# Substitutions in a minibinder against an HTH merR-type protein

The target is an HTH merR-type domain-containing protein from unclassified Chloroflexota.

Target sequence: MAANYRKRDSLPARMLTVSEVAEVLHVHPNTVRAWSRSGLLKAYRVGYRQDRRFKLQDINEFLISKQM

Starting minibinder: QESELERIYRRRRNRFRQVERELEQAIRELASSSSSAAQRRYNKQRIREYIQLLRIMQRFIRILERILREEAEEQNQ

All structures and effects on binding described here were computed, with outcomes judged by an interface score rather than by experiment.

## Contacts with the target's loops

Trial 1 changed I to A at position 56, in the binder's second helix, and was predicted to impair binding severely. The isoleucine had rested against target L25, H26 and M68, whereas the variant could not be placed reliably on the target. Alanine was probably too short to fill that largely nonpolar space.

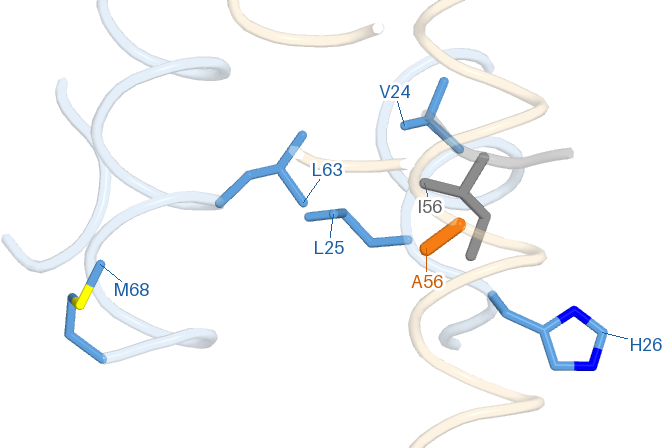
I to A at position 56 near target L25, H26 and M68, with the old side chain gray, the new one orange and target residues blue. Only one of the repeated predictions is pictured each time, with dashes for its possible hydrogen bonds; some don't hold up in repeat predictions, and the text doesn't count them.

Trial 2 substituted R to Q at position 12, in the first helix, and was far inferior by the score. The arginine had hydrogen-bonded to target N60 and the backbone of M68 while lying against L63. No dependable binding arrangement emerged with glutamine, which may have lacked the reach to bridge these sites.

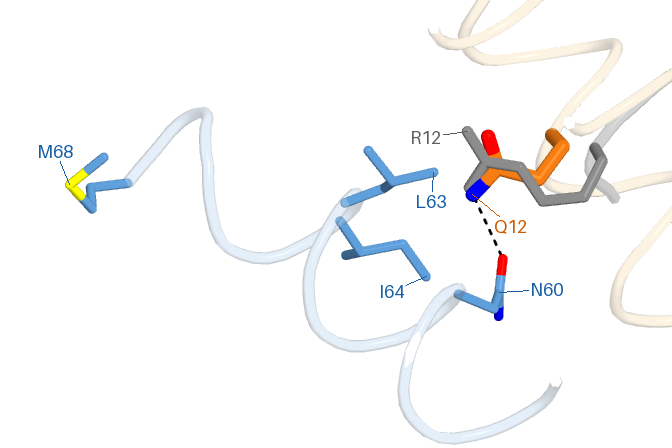
R to Q at position 12, with target N60, L63, I64 and M68.

In trial 3, E to R at position 71, late in the second helix, was predicted to destabilize the complex greatly. The glutamate had formed a salt bridge with target R14, and the variant's placement was uncertain. Bringing two positive charges together plausibly caused repulsion.

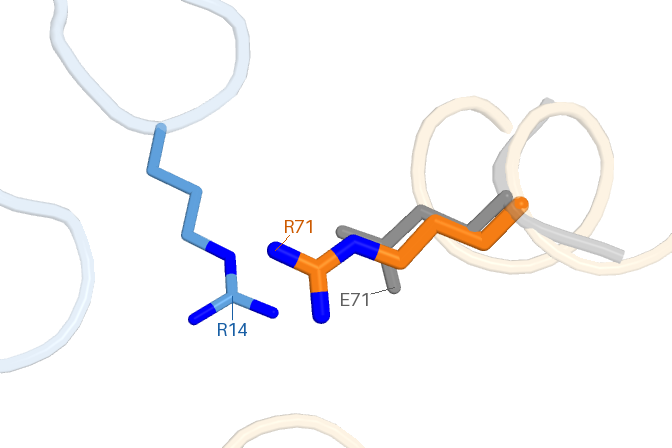
E to R at position 71 near target R14, with the variant overlaid on the earlier design's pose.

Trial 4, R to M at position 12, was predicted to be damaging. Methionine touched target N60, L63 and I64 but made neither of the arginine's hydrogen bonds. The binder shifted: its R15 moved from target Q67 and M68 to I64, its I56 left M68, and its R11 paired with target E61. Nonpolar contact apparently could not replace the polar anchoring, and the starting design remained the current lead.

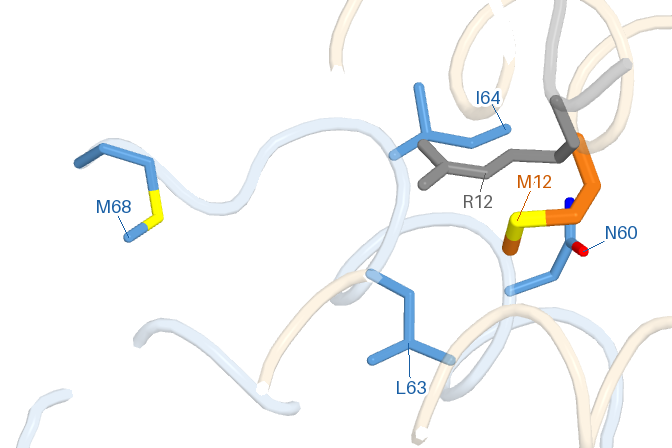
R to M at position 12, with target N60, L63, I64 and M68.

## Around target N60 and M68

Trial 5 introduced R to E at position 11, in the first helix, and was predicted to improve binding. The arginine had made no persistent target contact, and the glutamate only grazed target N60 and I64, while binder I67 lost contact with target L56. These contacts did not explain the gain, although less positive charge beside binder R12 and R15 may have helped. The variant became the current lead.

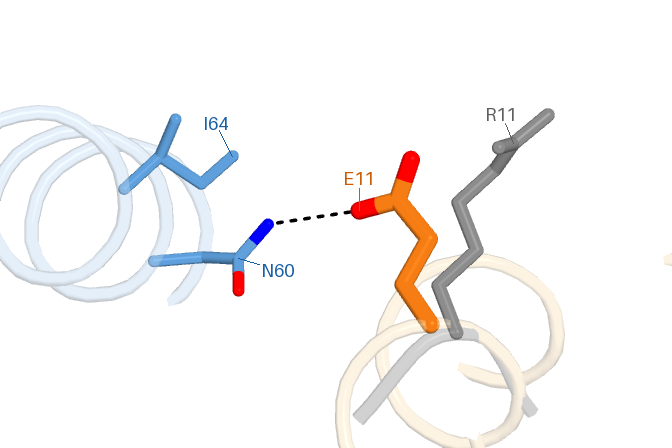
R to E at position 11 near target N60 and I64, with the old binder overlaid on the new pose.

With L to N at position 53, in the second helix, trial 6 was superior by the score. Both side chains lay against target M68, so the contacts offered no clear reason. The current lead now carried both E11 and N53.

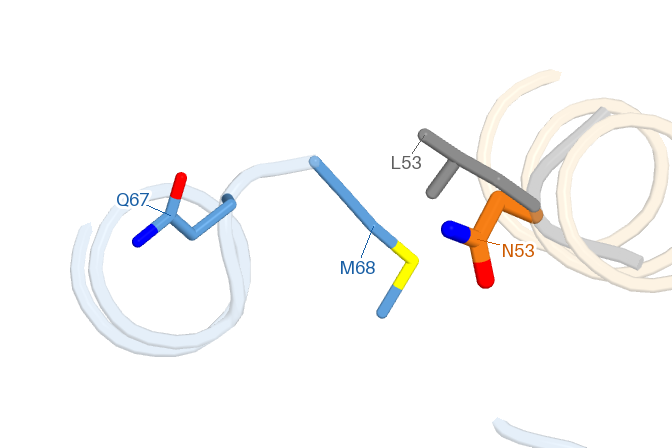
L to N at position 53, beside target Q67 and M68.

Trial 7 repeated R to Q at position 12 on this new background and was predicted to be highly damaging. Without the arginine's bonds to target N60 and M68, the binder again found no reliable position. The substitutions already adopted did not compensate.

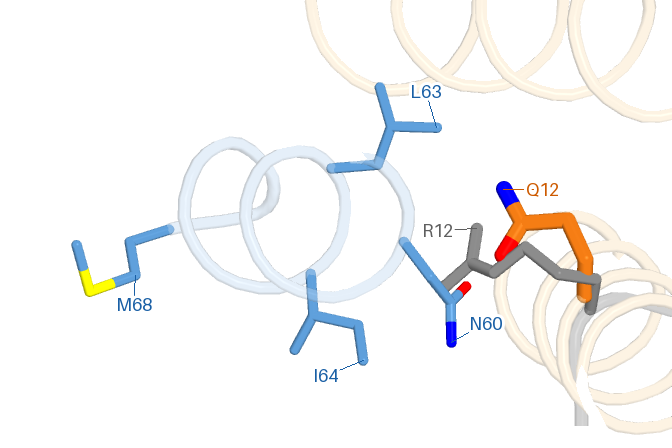
R to Q at position 12, shown among target N60, L63, I64 and M68.

## From target L56 to the end of its chain

Trial 8 made the substitution L to Y at position 64, in the second helix, and was predicted to impair binding sharply. The leucine had sat against target L56, but the tyrosine variant gave no trustworthy complex. A bulky, rigid ring with a polar tip probably fitted poorly where two aliphatic side chains had met.

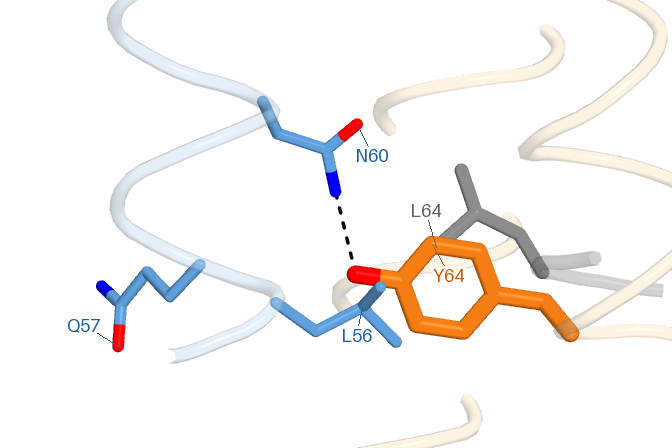
L to Y at position 64, with target L56, Q57 and N60.

R to L at position 15, in the first helix, left trial 9 inferior by the score. The arginine had hydrogen-bonded to the backbone of target Q67 and lain along M68. Leucine, shorter and without a side-chain donor, merely brushed M68. A new contact between binder E4 and target Q57 apparently did not offset the loss.

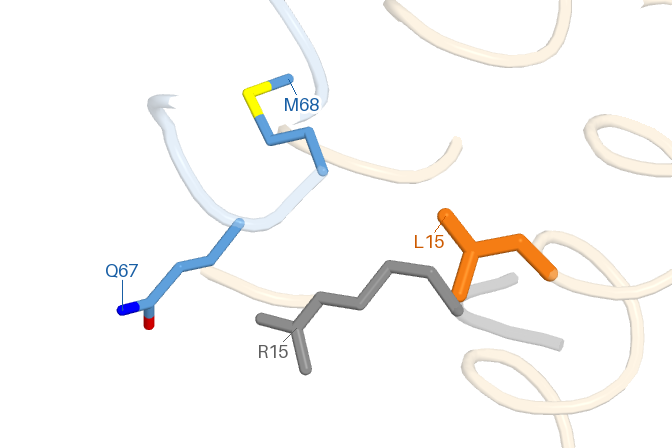
R to L at position 15, beside target Q67 and M68.

In trial 10, F to L at position 60, in the second helix, was predicted to destabilize the complex. The ring had nestled against target L56, I59, N60 and L63, whereas leucine only skimmed V24, L56 and L63. Binder R12 also lost its packing on target L63, and binder I63 left target L16 and V24. Although binder L5 and I67 gained contacts with target L56 and A13, respectively, the smaller side chain seemed to underfill this hydrophobic patch.

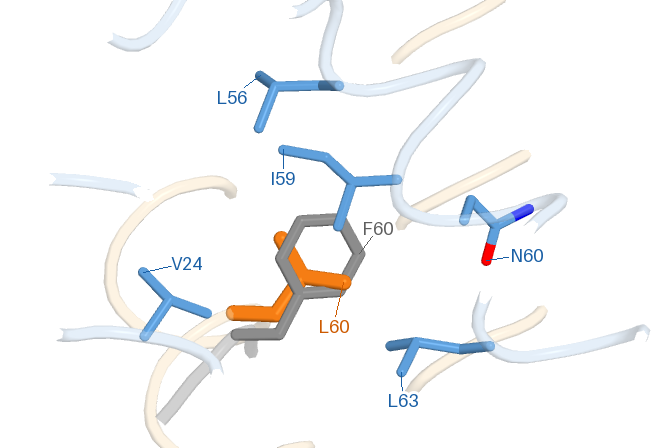
F to L at position 60, with target V24, L56, I59, N60 and L63.

## In and beside the binding face

Trial 11, R to A at position 21 in the first helix, was predicted to be tolerated, with essentially no change. Neither residue engaged the target consistently, which probably explained the indifference. Binder R59 gained hydrogen bonds to the backbone of target E23 and V24, but the current lead was kept.

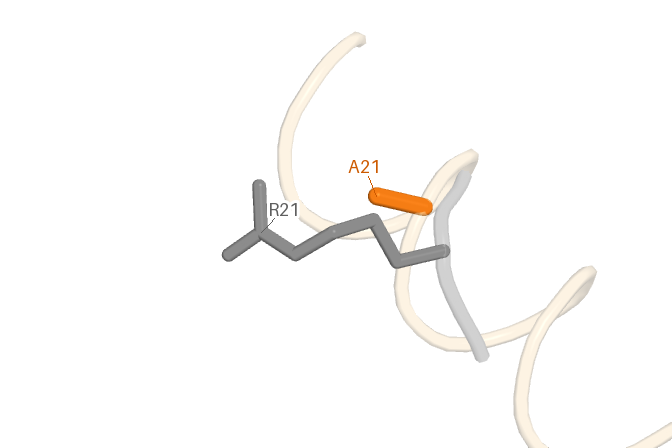
R to A at position 21, with no target residue near enough to draw.

Trial 12 changed N to M at position 53 and was level with the current lead by the score. Methionine touched target M68 as asparagine had, while binder I63 lost contact with target V24. Because a nonpolar residue did about as well, polarity alone was unlikely to explain the earlier gain over leucine. N53 stayed.

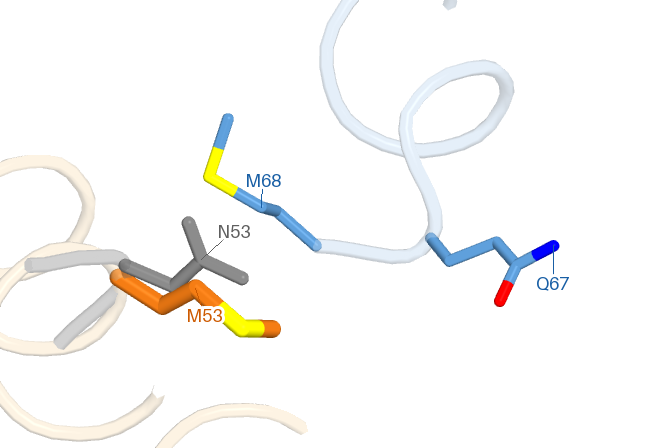
N to M at position 53, beside target Q67 and M68.

For trial 13, R to E at position 12 was predicted to destabilize the complex severely. No credible arrangement replaced the one in which arginine linked target N60, L63 and M68. A carboxylate accepts hydrogen bonds, so it was presumably unable to take over from a donor facing the target's backbone.

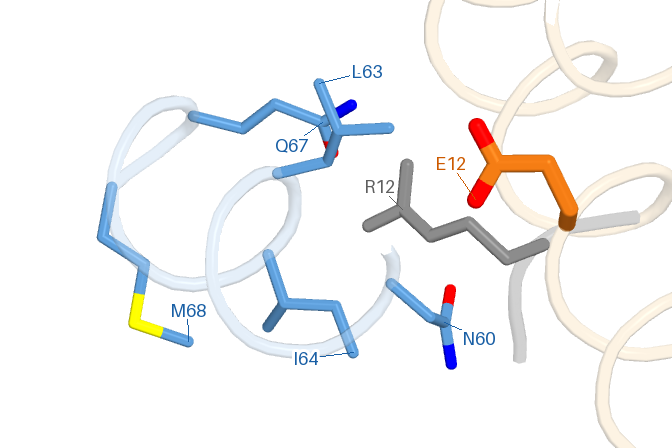
R to E at position 12, with target N60, L63, I64, Q67 and M68.

Trial 14, R to G at position 12, was also much inferior by the score, and the binder's position was left unresolved. Glycine offered no side chain for hydrogen bonding or for packing on target L63, and may also have weakened the helix. Together, the variants here suggested a need for arginine's combination of length and donor groups.

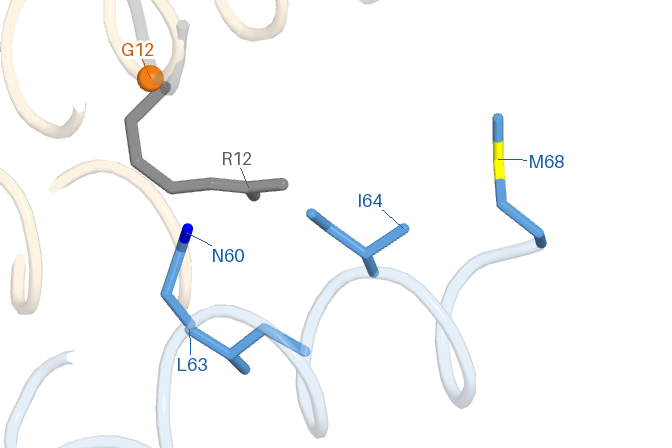
R to G at position 12, with target N60, L63, I64 and M68.

## The ends of the binder

In trial 15, E to V at position 71 was predicted to be tolerated, without benefit, and was not adopted. Valine gave up the salt bridge to target R14 and made no lasting contact. Elsewhere, binder E11 hydrogen-bonded to target N60 and binder R59 to the backbone of target V24, while binder R66 came near the like-charged R14. The salt bridge appeared dispensable.

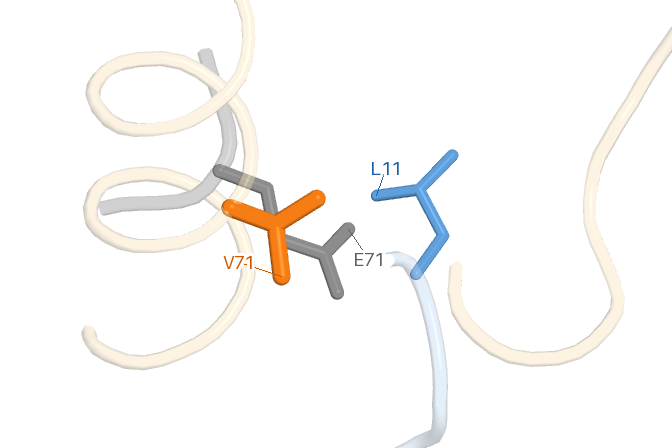
E to V at position 71 with target L11, the old binder overlaid on the new pose.

E to P at position 71, in trial 16, was likewise predicted to leave binding about unchanged, so E71 remained. Proline made no sustained target contact. Binder E4 and L5 picked up target Q57 and L56, respectively, and binder I63 lost target V24. Proline disrupts helices, but perhaps mattered little so near the chain's end. The damage from arginine in trial 3 thus seemed to reflect the added positive charge more than the missing bridge.

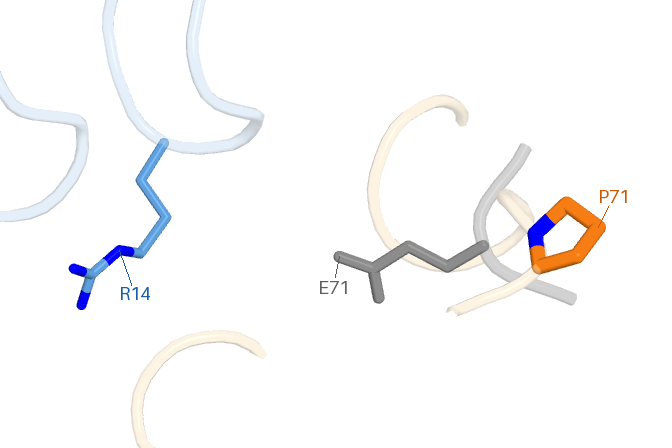
E to P at position 71, near target R14.

Trial 17 substituted E to N at position 4, early in the first helix, and was neither superior nor inferior by the score. A glancing contact with target Q57 became a hydrogen bond, but at such a peripheral site, bonding to water may have been just as favorable. The substitution was not kept.

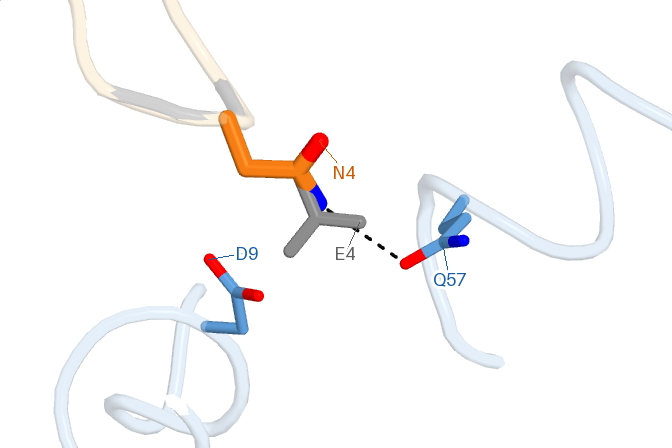
E to N at position 4 near target D9 and Q57, with the old binder overlaid on the new pose.

## The whole interface

The best design came from trial 6 and combined R to E at position 11 with L to N at position 53. It was far superior to the start by the score, and its interface was modelled with confidence.

Final minibinder: QESELERIYRERRNRFRQVERELEQAIRELASSSSSAAQRRYNKQRIREYIQNLRIMQRFIRILERILREEAEEQNQ

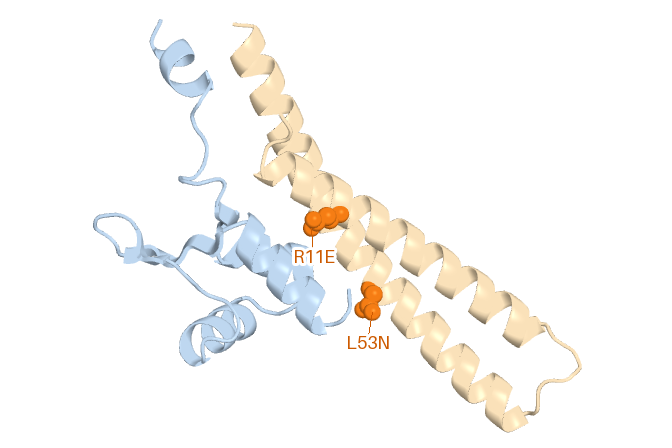
The final complex, with the target pale blue, the binder pale orange and side chains that differ from the start as orange spheres.

Against this target, the predictions favor a hydrophobic face on the binder's second helix: a substantial aliphatic residue such as I56 against target L25 and M68, the aromatic F60 over target L56, I59 and L63, and leucine rather than tyrosine at position 64. Binder I8, M57, R59, I63 and I67 also contributed contacts, but were not varied.

On the first helix, the predictions favor long hydrogen-bond donors, above all R12 for target N60 and the backbone of M68, and also R15 for the backbone of Q67. They prefer glutamate to arginine at position 11, and asparagine or methionine to leucine at 53, for reasons that remained unclear. Positions 4 and 21 tolerated the substitutions tried, as did 71 apart from arginine. The changes to avoid are replacing R12 or R15, shrinking I56 or F60, crowding position 64, and placing a positive charge at position 71, opposite target R14.